# Minibinder mutations against a DUF960 domain-containing protein

The target was a DUF960 domain-containing protein from Eubacteriales.

Target sequence: MFDRERYLTKGVAKEIEVEMQILLWSLVDNLQPPKDYLQVFELLKLSNGSTRIVHTQEEPEYRSEISVDIEVSKERLKIFIIDSGEYSTMLLSSEY

Starting binder sequence: DPLFKFLIGQYIYYKKIGDEEKAEKAFKFLKKLASEEEIKEYIEKRGDDFNVNVDEDDDGPYLFKLAN

Predicted complex (target, then binder):
Amino acid sequence: MFDRERYLTKGVAKEIEVEMQILLWSLVDNLQPPKDYLQVFELLKLSNGSTRIVHTQEEPEYRSEISVDIEVSKERLKIFIIDSGEYSTMLLSSEY
Amino acid sequence: DPLFKFLIGQYIYYKKIGDEEKAEKAFKFLKKLASEEEIKEYIEKRGDDFNVNVDEDDDGPYLFKLAN
Repeated sequence: MFDRERYLTKGVAKEIEVEMQILLWSLVDNLQPPKDYLQVFELLKLSNGSTRIVHTQEEPEYRSEISVDIEVSKERLKIFIIDSGEYSTMLLSSEY
Repeated sequence: DPLFKFLIGQYIYYKKIGDEEKAEKAFKFLKKLASEEEIKEYIEKRGDDFNVNVDEDDDGPYLFKLAN
């Protein structure tokens, strides 16, 4: 799961810095198996320029929260990473 | 390595659309995975295999697809 080709949408490429893209993939890669096919990330812009990342999956239930010094352009973004079997895709929730 | 190939695709994409800032960021991360010479050689030999297909006019979640 999440170990095949990795794609992203143009929306993600535009809105999300490369460093953040790498971090989100690494959070999935470091997650203990078994993994849900849908990984959800909420990115919240903090007043000090940092970003709070809330990572969740439904089954098995998992939630983590970290803060990183990687800026986001918007006050709030929701990002999905979806495993479709032969490939995985990172996309904005608005593109779902 | 999926991460290395992902970053190569990102570098090629950002260079193609003229986003030098994001291309440079992708290259910095590539240098954490391989030497600069290895990266440039890989792109020279395999870069054309990366089908950075901006013409995937698919309205689905795969607006942009990188060859592996």

All structures and binding effects described here were predicted by computation, and none was measured.

## The binder's first two helices and C-terminal loop

Introduced into the starting binder, L7Y/Y13H/K25E was a predicted setback for binding. The first two mutations sat in helix 1 and the third in helix 2. Neither the starting design nor this mutant settled into a reliable position on the target, so contacts could not explain the difference. The starting design stayed.

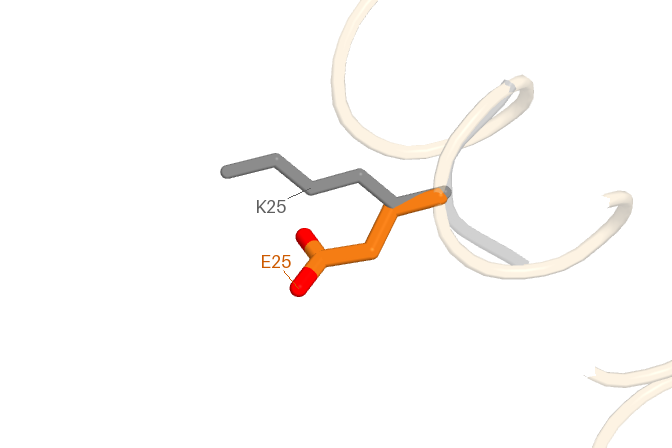
K25E, with the old binder laid onto the new pose and no target residue near enough to draw; close-ups show old side chains in gray, new ones in orange and target residues in blue. Throughout, dashed lines are the polar contacts of just the one model drawn; the discussion ignores those that don't recur across predictions.

With F6Y/Y62F/L63G, the binder was expected to bind more tightly, and a well-defined complex appeared. In helix 1, Y6 packed against target R6, L8 and W25 and hydrogen-bonded to target Q21 and W25. In the loop, F62 only grazed target T9, and G63 target L8 and T9. Tyrosine's added hydroxyl was a plausible cause, although the mutations were not separated. This became the best design so far.

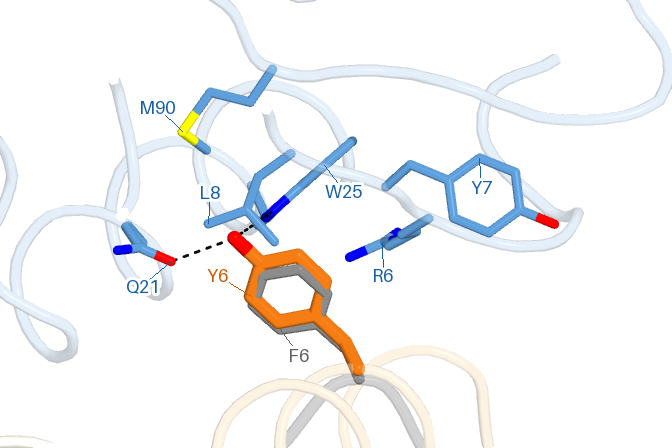
F6Y, shown with target R6, L8, Q21 and W25.

L7Y/Q10Y/D58Q was predicted to make a worse binder and was dropped. Beforehand, binder L7 had rested on target I22, binder Q10 had packed on target L8 and hydrogen-bonded to target Q21, and loop residue D58 had brushed target K10. The mutant had no dependable binding mode. Two bulky rings on helix 1 may have crowded the interface.

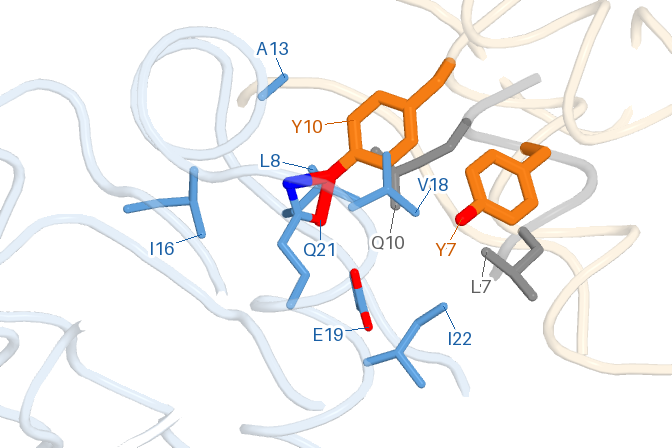
Q10Y and L7Y, shown with target L8, V18, Q21 and I22.

In models of the complex, F29Y/P61S/F64M bound about as favorably as the best design so far, and it was not kept. On helix 2, Y29 preserved phenylalanine's packing against target V18, E19 and I22 and added a hydrogen bond to that glutamate. In the loop, S61 gained a faint contact with target T9, while M64 lay on target L8 as F64 had. An exposed hydrogen bond often gains little because water can already satisfy both partners.

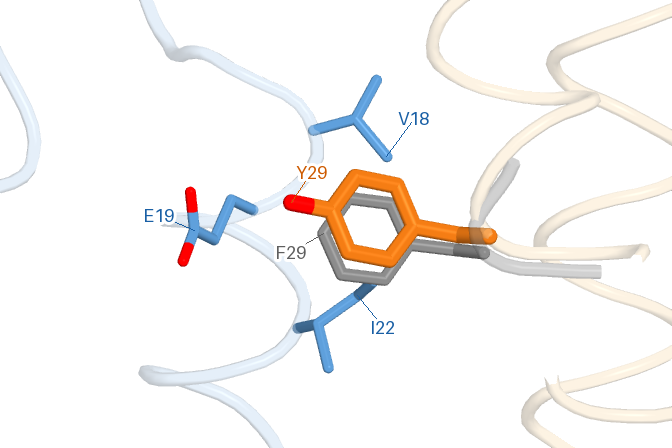
F29Y, shown with target V18, E19 and I22.

## The helical face opposite target V18, Q21 and W25

Y6H came out as probably far looser than the best design so far and was discarded. Binder Y6 had combined packing on target R6, L8 and W25 with hydrogen bonds to target Q21 and W25, and with histidine no convincing complex remained. Histidine is shorter and more polar, so it presumably could neither fill the same space nor reach the same partners.

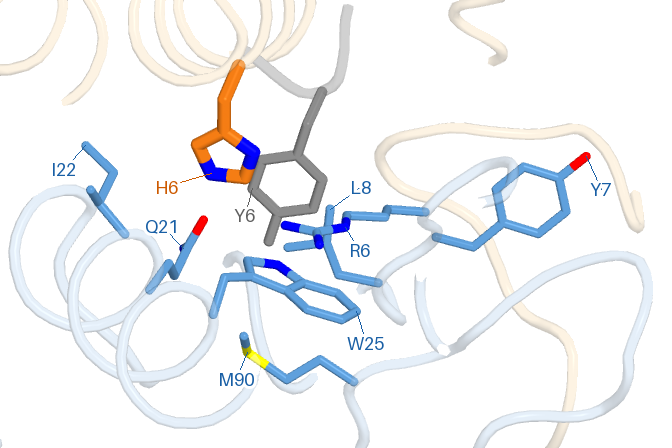
Y6H, shown with target R6, L8, Q21 and W25.

For the binder carrying A26Q, predicted association was disfavored relative to the best design so far, so alanine stayed. Binder A26, in helix 2, had made only glancing contact with target V18, yet the mutant lost its defined placement. A small side chain may be what lets this helix lie close to the target, leaving little room for a longer, polar glutamine.

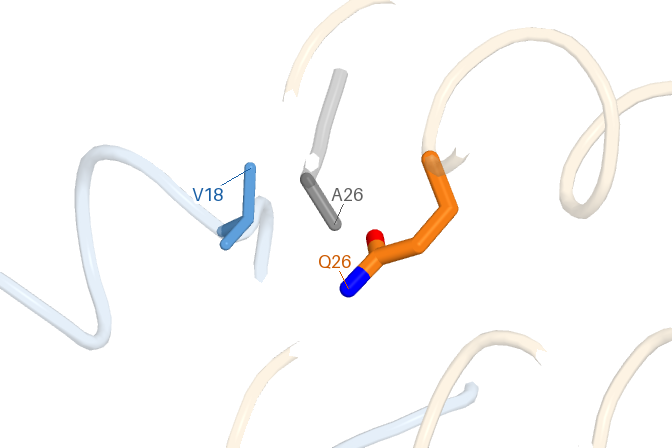
A26Q, shown with target V18.

L7Y/F29L/P61L was a large setback for predicted binding and was rejected. Binder L7 had packed on target I22 and binder F29 on target V18, E19 and I22, while loop residue P61 had no lasting contact. The mutant could not be placed reliably. Changing both residues that met target I22 may have spoiled the fit, but no single mutation could be blamed.

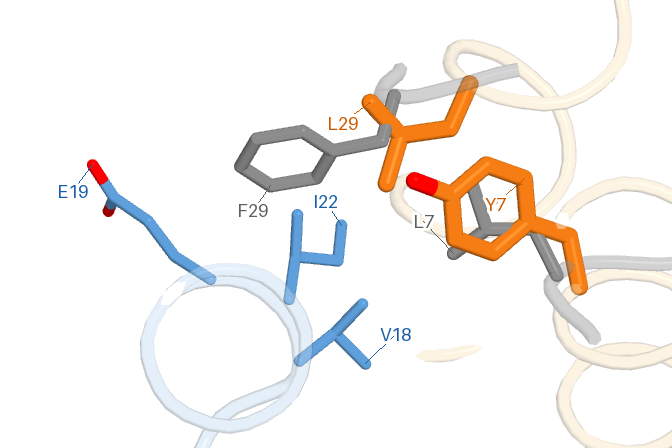
F29L and L7Y, shown with target V18, E19 and I22.

With Q10L, the binder was expected to bind far more tightly, making it the new best design so far. Binder Q10 had packed on target L8 and hydrogen-bonded to target Q21. Leucine gave up that bond but packed on both L8 and V18 of the target, and binder Y13 also came to rest on target K10. A branched hydrocarbon between two greasy target residues was apparently worth more than the amide's hydrogen bond, probably because burying it carries no cost of stripping water from a polar group.

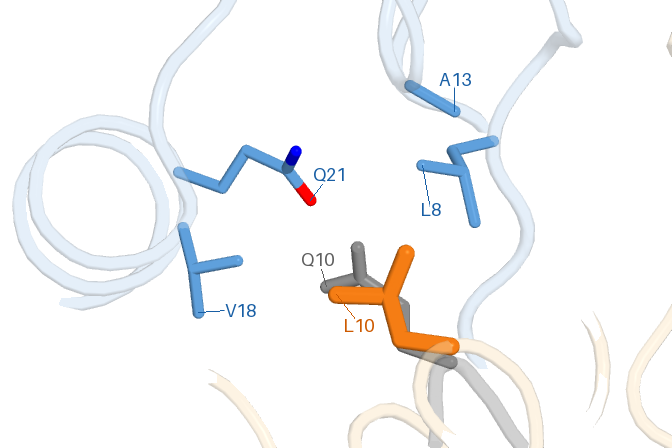
Q10L, shown with target L8, V18 and Q21.

## The rim around target A13 and E17, and the binder loop

K5H/L7Y/Y14F, all in helix 1, was predicted to make a far worse binder and was set aside. Binder K5 had formed a salt bridge with target E5, and binder L7 had packed on target I22. Binder Y14 had lain against target A13 and hydrogen-bonded to its backbone. No credible binding mode survived. Losing the charge, adding bulk or removing the hydroxyl could each have contributed.

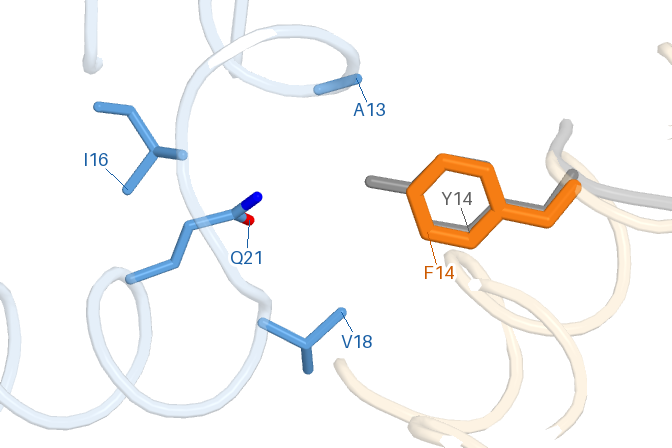
Y14F, shown with target A13, I16, V18 and Q21.

When modelled with the target, K25E/F29H/F64L bound about as well as the best design so far, which stayed in place. Binder K25 had formed a salt bridge with target E17. Glutamate instead put a negative charge near target E17 and E19, although it still packed on target V18 and hydrogen-bonded to the backbone of target E19. Binder H29 retained target E19 and I22 but lost V18.

Meanwhile binder position 64, which had no stable contact in the Q10L design, now packed on target L8, T9 and K10 and paired backbones with that leucine. Gains in the loop may have offset losses on helix 2.

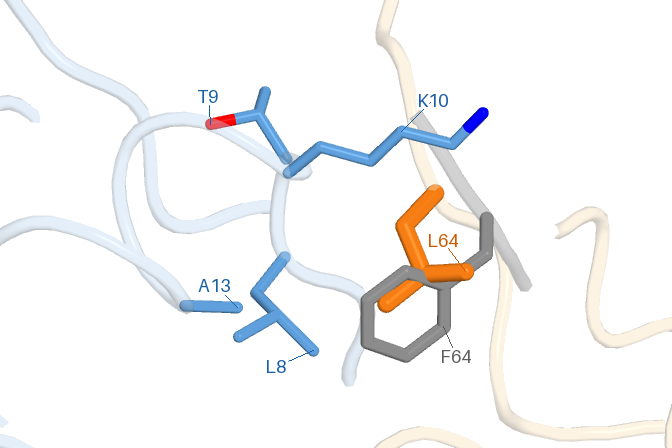
F64L, shown with target L8, T9, K10 and A13.

F29H/F62A/K65R was probably indistinguishable in computed binding from the best design so far and was not adopted. Binder H29 again lost target V18 while holding E19 and I22. Binder position 62 traded a light touch on target T89 for one on T9, and position 65 went from packing on target Y7 to skimming it. Binder Y13 also left target K10. The contacts did not explain why these losses cost so little.

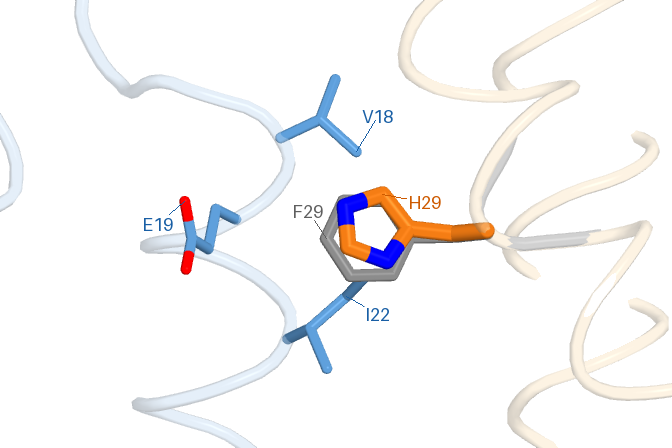
F29H, shown with target V18, E19 and I22.

For Y14R/L66I/N68K, predicted association was strongly disfavored, and the mutant was dropped. Binder R14 kept the hydrogen bond to the backbone of target A13 but lost tyrosine's packing there. In the tail, I66 lost leucine's packing on target Y7, and K68 lost asparagine's slight contact with target E5. Binder L10 came off target L8, although binder Y6 gained packing on target Q21. The net loss of packing seemed the likeliest cause.

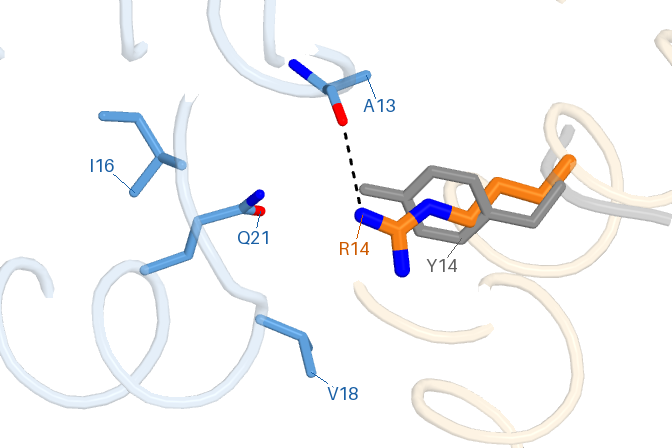
Y14R, shown with target A13, I16, V18 and Q21.

K22R, in helix 2, was a neutral change for predicted binding, so lysine stayed. Arginine preserved the hydrogen bond to the backbone of target K14 and added a salt bridge with target E17, while binder Y6 picked up target I22. The charges were complementary, but target E17 already had binder K25 as a partner, which may have limited the benefit.

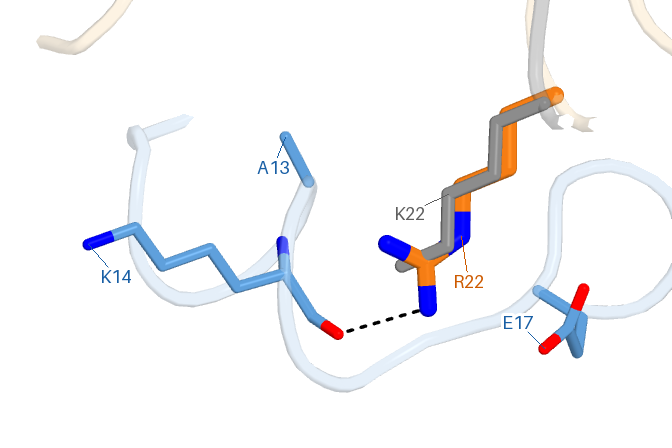
K22R, shown with target A13, K14 and E17.

With F62Y, the binder was expected to bind about as tightly, and the mutation was not carried forward. Binder F62 had only grazed target T89, whereas tyrosine packed on target Y87 and T89. Extra contact from a presumably mobile loop may not have repaid the cost of holding it still.

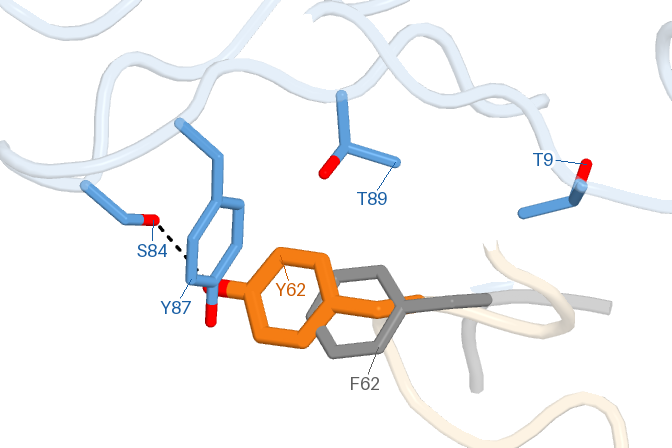
F62Y, shown with target T9, S84, Y87 and T89.

## Helix 1 against target R6, L8 and W25

Y6L/L10A/G63L was predicted to make a far worse binder and was rejected. Binder L6 still packed on target L8 and W25 but lost target R6 and the hydrogen bonds to target Q21 and W25. Binder A10 no longer reached target L8 or V18. The binder shifted, and its Y13 left target K10. Loop residue L63, where glycine had brushed target T9, packed on target L8 and K10 and paired backbones with that leucine. This apparently could not make up for trimming helix 1.

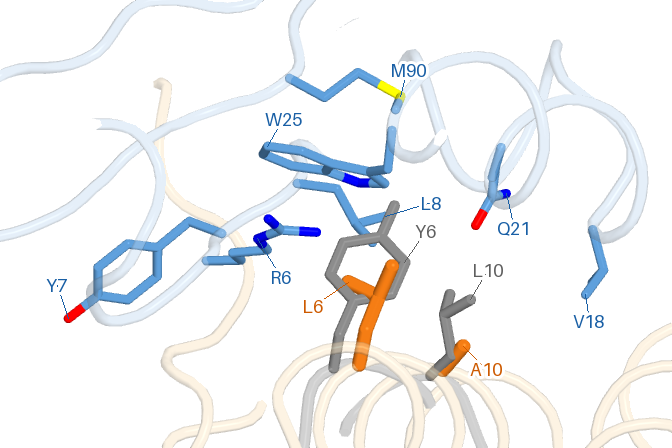
Y6L and L10A, shown with target R6, L8, V18, Q21 and W25.

In the modelled complex, L3M/K22R/A67K bound more favorably than the best design so far and replaced it. Binder L3 had packed only on target I22, while the longer, flexible methionine also reached target R6 and W25. Binder R22 again added a salt bridge with target E17, position 67 remained without steady contact, and the binder's placement shifted. Since K22R alone had been neutral, L3M was the most plausible contributor, though it was never tested alone.

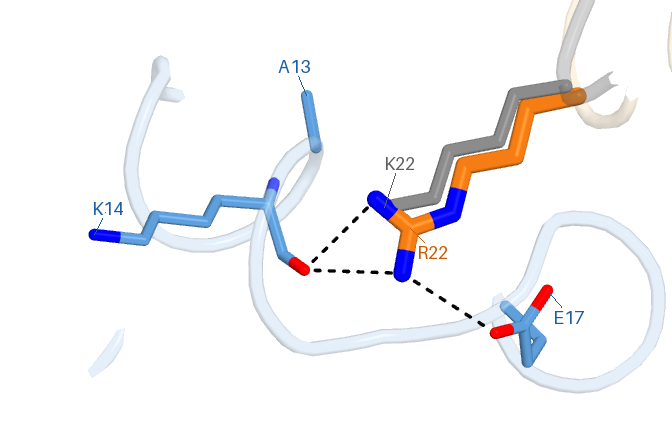
K22R, shown with target A13, K14 and E17.

## The whole interface

The best design overall carried L3M/F6Y/Q10L/K22R/Y62F/L63G/A67K. It was predicted to bind far better than the starting design, with a confidently modelled interface.

Final binder sequence: DPMFKYLIGLYIYYKKIGDEERAEKAFKFLKKLASEEEIKEYIEKRGDDFNVNVDEDDDGPFGFKLKN

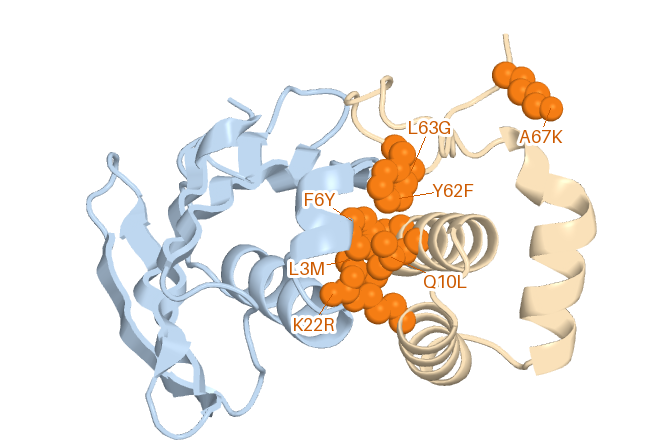
The whole final complex, with the target in pale blue, the binder in pale orange and side chains that differ from the start as orange spheres.

The predictions favored a binder whose first helix covered the largely hydrophobic patch of target L8, V18, I22 and W25. The clearest preferences, each backed by a single mutation, were tyrosine at binder position 6, which both packed and hydrogen-bonded to target Q21 and W25, and leucine at position 10, bridging target L8 and V18. Binder M3, L7 and Y14 extended this face, although the evidence for them came from combined mutations.

On helix 2, the predictions favored small A26 and tolerated phenylalanine, tyrosine or histidine at position 29 in the combinations tried. Positive residues at binder positions 22 and 25 complemented target E17, but neither salt bridge proved decisive. The binder loop lay along target Y7 to K10 in the final model, using backbone hydrogen bonds and F62 packing, and it had accepted several substitutions.

The predictions argued against smaller side chains at binder position 6, a polar or very small one at position 10, and glutamine at position 26. L7Y also looked worth avoiding, since every mutant containing it fared worse, though it never appeared alone. Overall, they favored snug packing on the target's hydrophobic patch over extra polar contacts at its edge.